# Nanobody design against 4-carboxymuconolactone decarboxylase

Target, 4-carboxymuconolactone decarboxylase: MTEDERYAAGLEVRRAVLGDKHVNRSLDNRTALTDEFQNLITRYAWGEIWTRPGLPRHTRSLLTIAMMVSLNRSEELALHLRAAKNNGVTRDEIKEVLMQTAIYAGVPAANSAFHLAQKVFDEMDADTGA

Starting nanobody, numbered sequentially along the chain: DVQLVESGGGVVQPGGSLRLSCVASGYTSSILLIGWYRQAPGKEREKVAHIEITGYINYADSAKGRFTISRDESKNTVYLQMNSLRPEDTAAYYCRAITLRRPSLYWGQGTLVTVSS

Here is the predicted structure of the unmutated complex.
């Protein structure tokens, strides 16, 4: 697999996971500072890891949410909470992941994650109800 | 280094058409994305259209239905066919490319489009 092929496969998976609107905004907002880093992300996060057949995208999405809670990455957590339905992840499954993080990442981290998830779900419901 | 040279700008009446060209040269790695942005006086630069290495084409809402982006790989040229031009399309139009290796982001010098009677 060439680097160009890895990039192309990564971009396709990234659109499938995060949605066309998010990817289009990311491509439009590239700057001289960020562009090479975004190429790296597209090739290696998306083209190399998210394309692996060993776990389905559904499972990878749940794992990513748990890691973002555990590492206190609220912006990335919000992004992946919005993206979860594109991967077949239900809100009940998100609740289960956040419950799990209360034990293994700590109650304060899980509490913050539940608050963020409620905010994200409310925003998503408002968008579709408009 | 990649060099992007735009041409095809000019003065046109409302309802008219122009075809912009962007010739890409000097690249040593694949062009991952190439397209057009514009900047009207006093406004921020905004996307018009692009073609990705996958063949995916994305248009800004303001361009849909009136503008068509295309590529001629034999000439290393990307075109923007602009139809039904309006005064609000008046801007400097820039070609933009993303490549895999550094430098990875390139802009052309721009070509002026003026839509007026």
């Amino acid at each position: 697999m060439t680097e160009d092929e890895r990039y192309a496969a990564g971009l396709e998976v990234r659109r499938a996971v995060l949605g066309d609107k998010h990817v289009n905004r990311s491509l439009d907002n590239r700057t001289a500072l960020t562009d090479e880093f975004q190429n790296l992300i597209t090739r290696y996060a998306w083209g190399e890891i998210w394309t692996r057949p060993g776990l389905p995208r559904h499972t990878r999405s749940l794992l990513t949410i748990a890691m973002m809670v555990s590492l206190n990455r609220s912006e990335e957590l919000a992004l992946h909470l919005r993206a979860a339905k594109n991967n077949g992840v239900t809100r009940d499954e998100i609740k289960e992941v956040l419950m799990q993080t209360a034990i293994y990442a700590g109650v304060p981290a899980a509490n913050s994650a539940f608050h963020l998830a409620q905010k994200v779900f409310d925003e998503m419901d408002a968008d579709t109800g408009a | 280094d990649v060099q992007l040279v735009e041409s095809g700008g000019g003065v046109v009446q409302p309802g008219g058409s122009l075809r912009l060209s962007c010739v890409a040269s000097g690249y040593t790695s694949s062009i991952l994305l190439i397209g057009w942005y514009r900047q009207a006086p006093g406004k921020e630069r905004e996307k018009v259209a692009h073609i990705e290495i996958t063949g995916y084409i994305n248009y800004a809402d303001s361009a849909k239905g009136r503008f068509t982006i295309s590529r001629d790989e034999s000439k290393n040229t990307v075109y923007l066919q602009m139809n039904s031009l309006r005064p609000e399309d008046t801007a400097a139009y820039y070609c933009r490319a993303i490549t895999l290796r550094r430098p990875s982001l390139y802009w052309g010098q721009g070509t002026l489009v003026t839509v007026s009677s």

Every structure here is a computed model, and every binding outcome is predicted rather than measured.

## Contacts from the CDR loops

Is L32I, in the binder's CDR1, worth keeping?

Result: No, predicted binding declines. L32 packs against the target's helical Y7, but with isoleucine the binder has no reliable placement. Isoleucine branches closer to the backbone, a shape that may fit poorly in these surroundings.

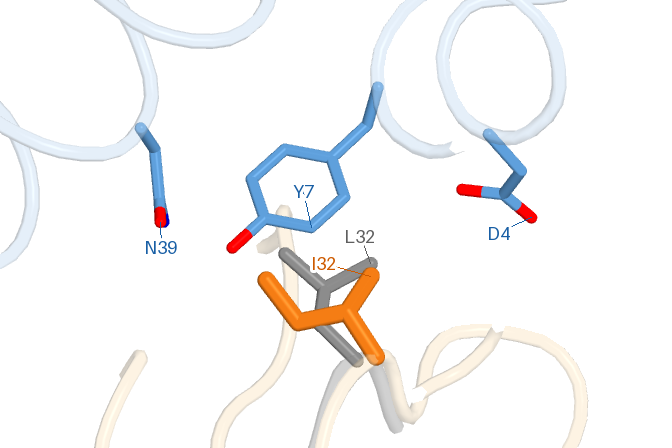
L32I near target D4, Y7 and N39, with the old side chain gray, the new one orange and target residues blue. In every panel, a dashed line is a polar contact in that particular model; the description keeps to bonds found in a majority of the models.

Would L100F in CDR3 improve on the working design?

Result: No, it is a predicted setback. Binder L100 rests against target E3 and R43, and phenylalanine leaves the complex uncertain. A rigid ring may be too bulky here.

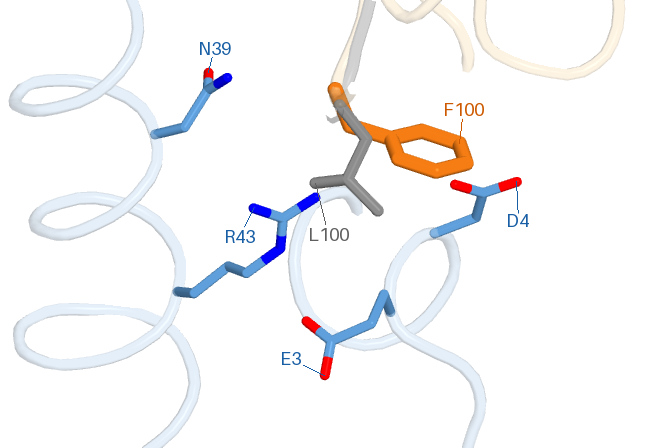
L100F with target E3, D4, N39 and R43.

Would the binder lose grip with Y56H in CDR2?

Result: No, its modelled grip stays about the same. Y56 packs against target R15, and histidine keeps that contact while adding a hydrogen bond to it. Either flat ring can lie along an arginine, which may be what counts.

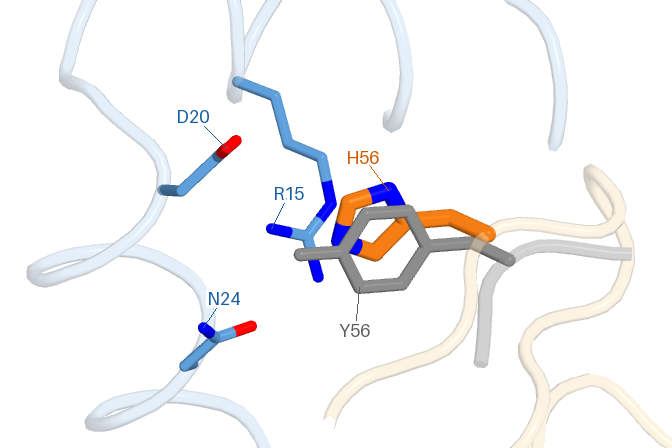
Y56H with target R15, D20 and N24.

Is binding better after S30Y in CDR1 together with L105A in CDR3?

Result: No, it is predicted to be worse. Binder S30 hydrogen-bonds to target D4, and L105 lies against T31 in a target loop. With one enlarged and the other trimmed, no dependable binding arrangement emerges. Either substitution could be responsible.

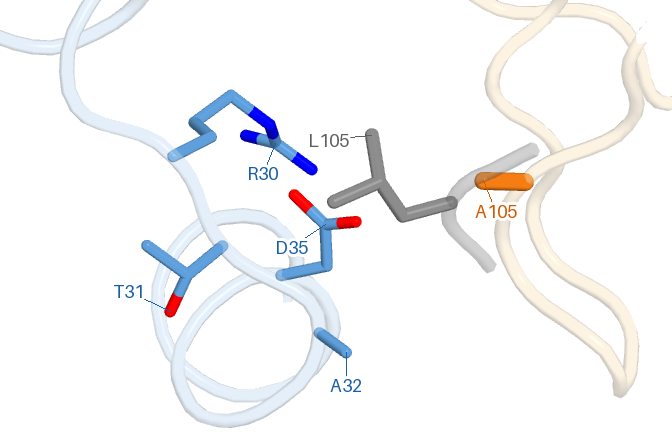
L105A with target R30, T31, A32 and D35.

Do R102I and L105I, both in CDR3, make a better binder?

Result: No, the prediction is a poorer one, with no settled position on the target. The pair removes a positive charge beside the target's acidic E36 and reshapes the side chain against T31. Their effects cannot be separated.

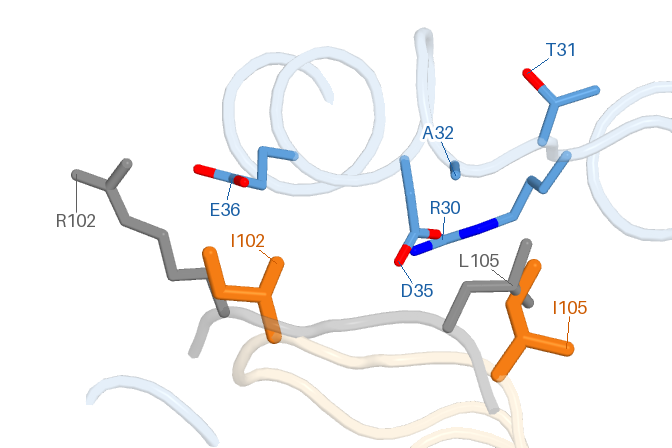
L105I and R102I with target R30, T31, A32, D35 and E36.

Would R96Q in CDR3 be worth adopting?

Result: No, computed binding falls. Binder R96 hydrogen-bonds to the backbone of target L27 and R30, where a helix gives way to a loop. Glutamine yields no trustworthy complex, perhaps because it lacks arginine's reach and charge for engaging backbone carbonyls.

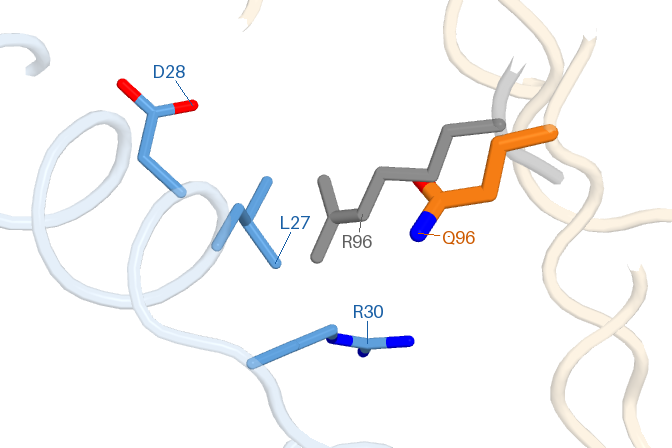
R96Q with target L27, D28 and R30.

Would switching to S30G in CDR1 be an improvement?

Result: No, the model gives a setback and cannot place the binder reliably. Glycine lacks the hydroxyl that serine offers target D4, and it makes a loop more flexible. Either could matter in this design.

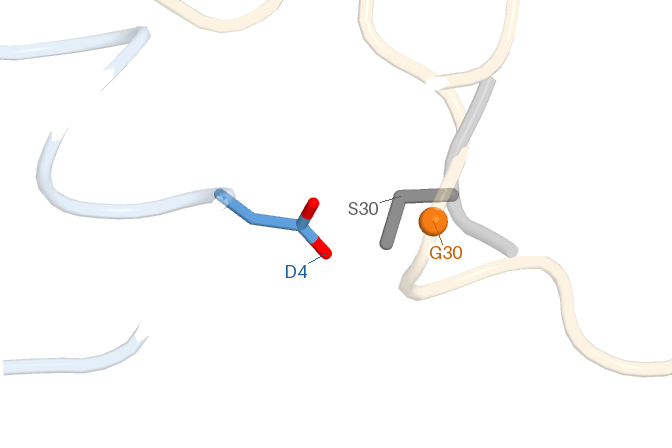
S30G with target D4.

Would N58Y in CDR2 loosen the binder's hold?

Result: Yes, a looser hold is predicted. Binder N58 only grazes target N24, yet tyrosine leaves the binding mode unresolved. So faint a contact explains little, though the ring may lack room.

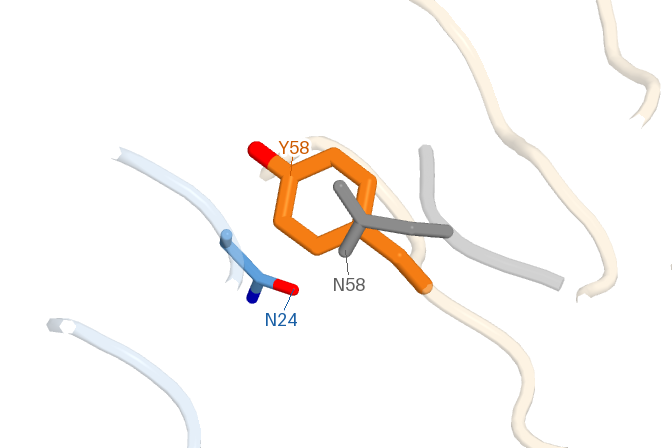
N58Y with target N24.

Does I98L in CDR3 make binding better?

Result: No, predicted binding is essentially unchanged. Binder I98 packs against target R30, whereas leucine just brushes R30 and D35. The precise shape of this hydrophobic side chain seems to matter little.

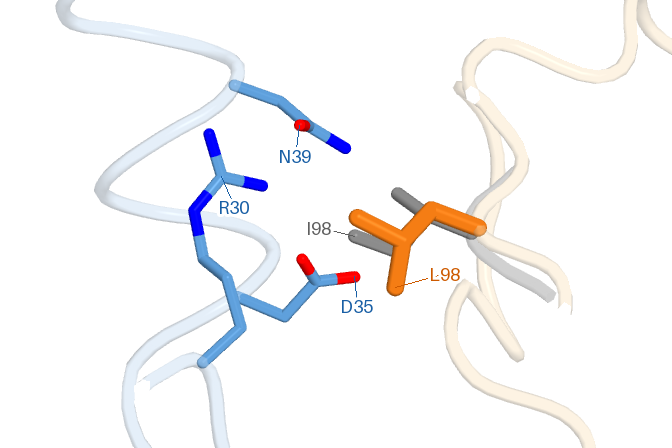
I98L with target R30, D35 and N39.

Is the Y56F version of CDR2 a better binder than the working design?

Result: No, the two are on par in the prediction. Phenylalanine keeps the packing on target R15 and also meets D20. As with histidine, the ring appears sufficient here without tyrosine's hydroxyl.

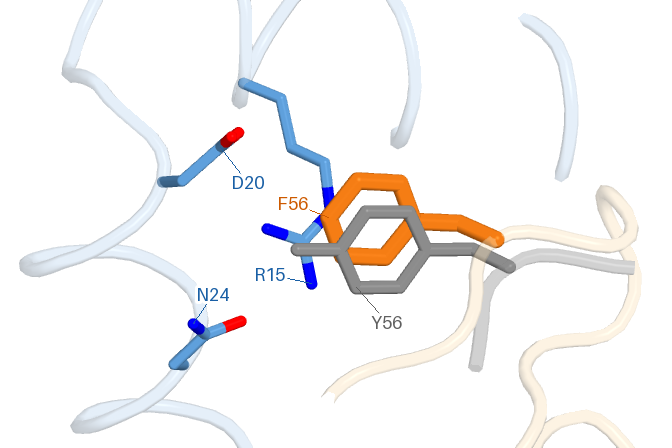
Y56F with target R15, D20 and N24.

Should we keep N58D in CDR2 combined with R102Y in CDR3?

Result: No, binding is expected to decline, and the modelled complex becomes unreliable. Aspartate adds negative charge by target N24, while tyrosine removes positive charge by E36. Both could be unwelcome on an acid-rich surface, but neither is tested alone. The starting sequence remains the working design.

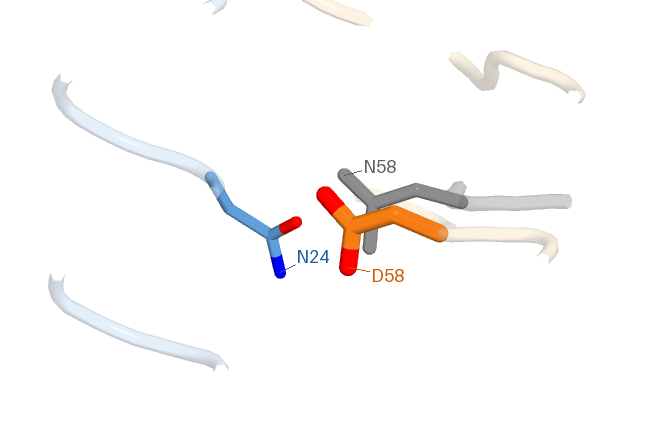
N58D with target N24.

## The target surface around D28, D35 and E36

Would L33Y in CDR1 improve on the working design?

Result: Yes, it is a predicted improvement. Binder L33 packs against target L27, and tyrosine preserves that contact while hydrogen-bonding to neighboring D28. A ring tipped with a hydroxyl seems well suited to a hydrophobic residue beside an acidic one. Elsewhere, binder Y56 gains a hydrogen bond to target N24, and binder R96 trades the backbone of L27 for that of D28. L33Y is carried forward.

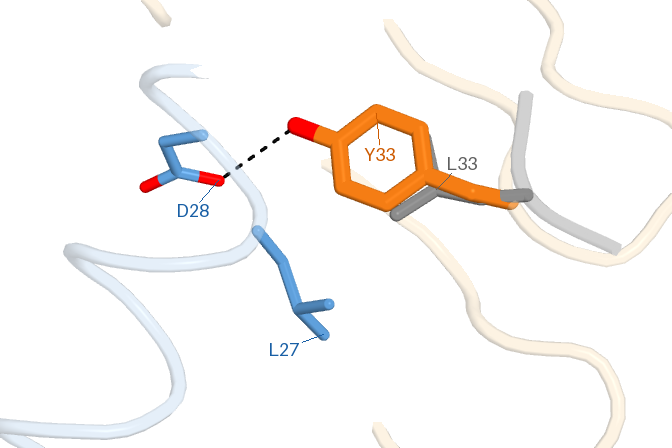
L33Y with target L27 and D28.

Would the binder lose grip with I53D in CDR2 and S104G in CDR3?

Result: No, its predicted grip tightens. Binder I53 packs on target Y7 and A8, whereas aspartate makes no lasting contact. S104 hydrogen-bonds to target D35, and glycine does so through its backbone.

Other contacts shift too. Binder Y56 adds a hydrogen bond to target R15 and packing on N24, and R96 regains the target's L27 backbone. Binder S30 loses its bond to target D4, while binder E52 and T54 lose their packing on target L11 and A8, respectively. The binder may be settling differently, but neither substitution can be credited alone. Both join the working design.

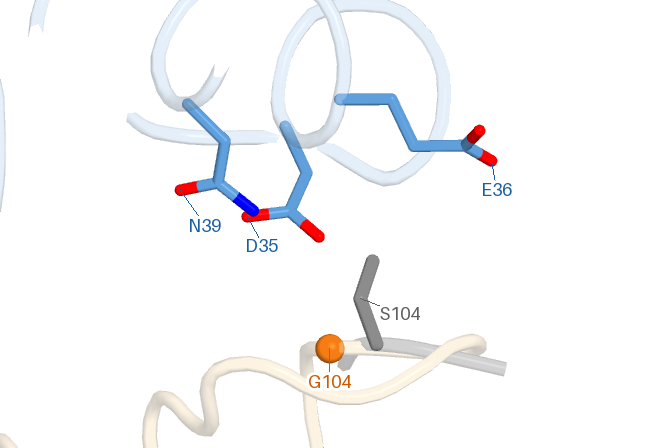
S104G with target D35, E36 and N39.

Is binding better after R102Q in CDR3?

Result: No, it is computed to be worse. In the working design, binder R102 packs on target E36 and forms a salt bridge with it, while neutral glutamine hardly reaches it. Binder S30 recovers its bond to target D4, and the L100 backbone gains one to target N39, but these apparently cannot replace the charge pair.

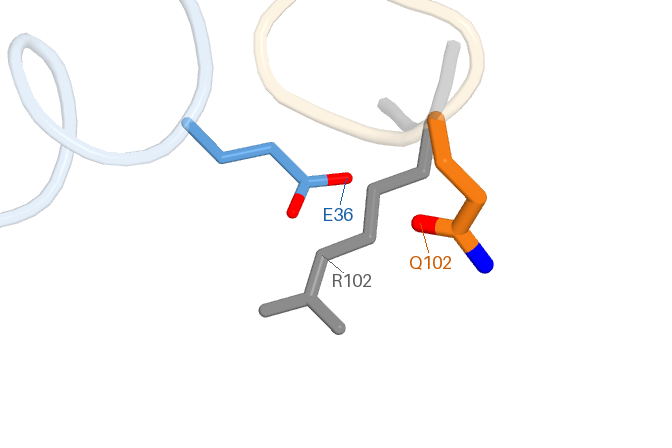
R102Q with target E36.

## The target's Y7 helix and the surrounding contacts

Does L32I in CDR1, made on the current working design, give a better binder?

Result: Yes, a far better one by prediction. Isoleucine packs on target Y7 just as leucine does, and binder R96 picks up a hydrogen bond to the target's D28 backbone. Those contacts hardly explain so large a gain. The same substitution hurt the starting sequence, so its value evidently depends on some part of L33Y, I53D and S104G. L32I is carried forward.

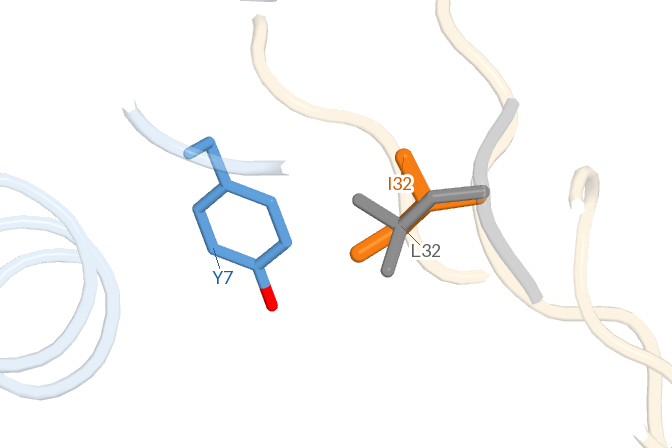
L32I with target Y7.

Would L100V in CDR3 be worth keeping?

Result: No, predicted binding declines. Binder L100 now packs on target D4 and Y7, and the shorter valine retains only Y7. Since phenylalanine also fared worse earlier, leucine may be about the size this site accepts.

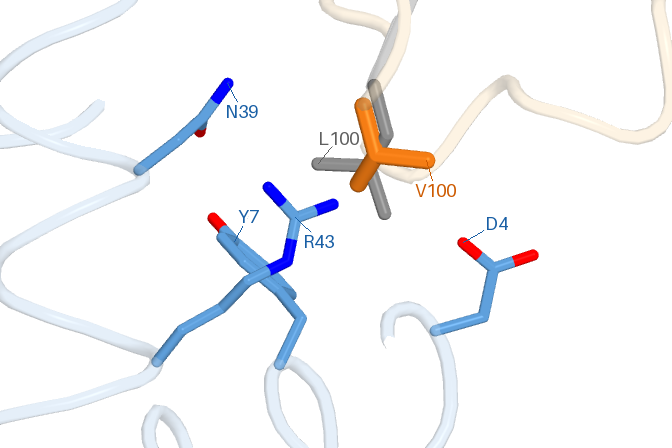
L100V with target D4, Y7, N39 and R43.

Would R102D with G104H, both in CDR3, improve on the working design?

Result: No, the predicted setback is large. Aspartate gives up the salt bridge to target E36 and barely meets it, plausibly because like charges repel. Histidine, like the glycine it replaces in this design, only skims target D35. Binder I98 loses its packing on target L27, and L105 its packing on D35, although S30 and the L100 backbone gain hydrogen bonds to target D4 and N39. The charge reversal is a natural suspect, but histidine's bulk may contribute.

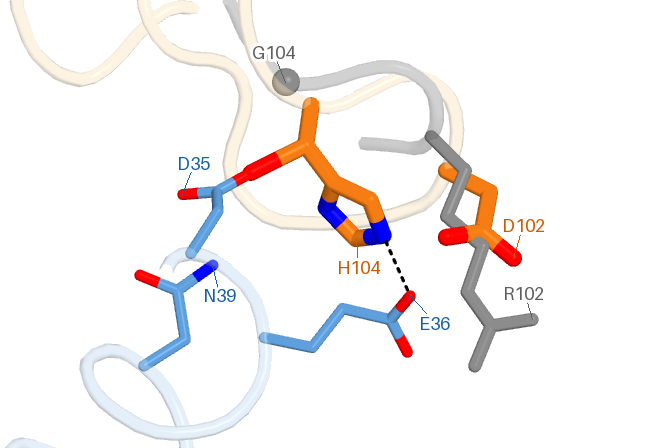
R102D and G104H with target D35, E36 and N39.

Would Y56E in CDR2 cost the binder its grip?

Result: Yes, its modelled grip loosens greatly. Y56 by now hydrogen-bonds to target R15 and N24 and packs against both, as well as D20. Glutamate might seem a good partner for R15, yet it produces no credible complex. It removes the ring that histidine and phenylalanine preserved, and may also be repelled by D20.

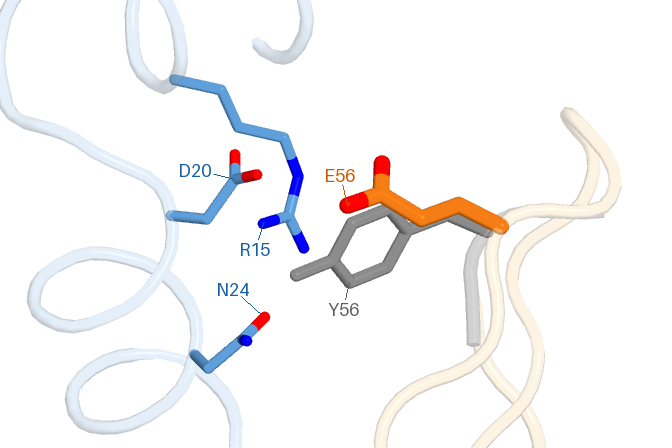
Y56E with target R15, D20 and N24.

## The interface as a whole

The best design carries L32I, L33Y, I53D and S104G. It is predicted to bind far better than the starting nanobody, with a confidently modelled interface.

Its sequence is: DVQLVESGGGVVQPGGSLRLSCVASGYTSSIIYIGWYRQAPGKEREKVAHIEDTGYINYADSAKGRFTISRDESKNTVYLQMNSLRPEDTAAYYCRAITLRRPGLYWGQGTLVTVSS

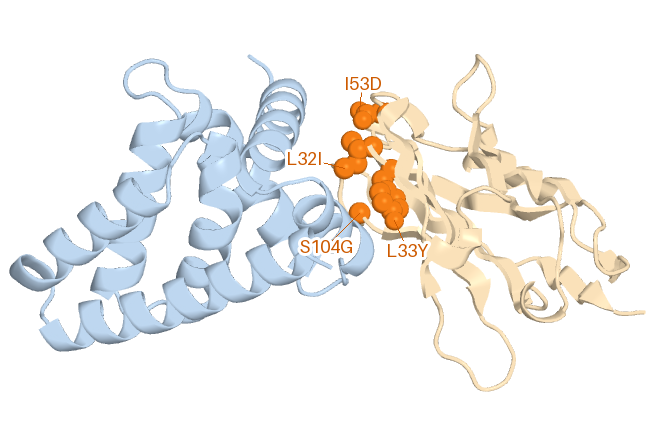
The whole final complex, with the target pale blue, the binder pale orange and side chains that differ from the start as orange spheres.

What does this target want from a binder? The predictions favor positive side chains facing its acidic residues: binder R102 at target E36, K47 in the framework at D28, and R101 at D4. Only R102 is varied among these, and every design replacing it fares worse. Binder R96 supplies a long hydrogen-bond donor to the backbone of target D28 and R30, while E52, also untested, pairs with target R15.

The models favor aromatic rings at binder positions 33 and 56. Y33 covers target L27 and bonds to D28, and Y56 lies against target R15, D20 and N24, with histidine or phenylalanine doing about as well in the starting design. Medium-sized hydrophobic residues provide further packing: binder I32 and L100 at target Y7, I98 at L27, and L105 at R30, T31 and D35. Isoleucine at 32 is favored only alongside the other retained substitutions, and D53 and G104 are supported only as a pair.

The predictions argue against removing the arginines at binder positions 96 and 102, putting glutamate at 56 or tyrosine at 58, and replacing L100 with either the larger phenylalanine or the smaller valine.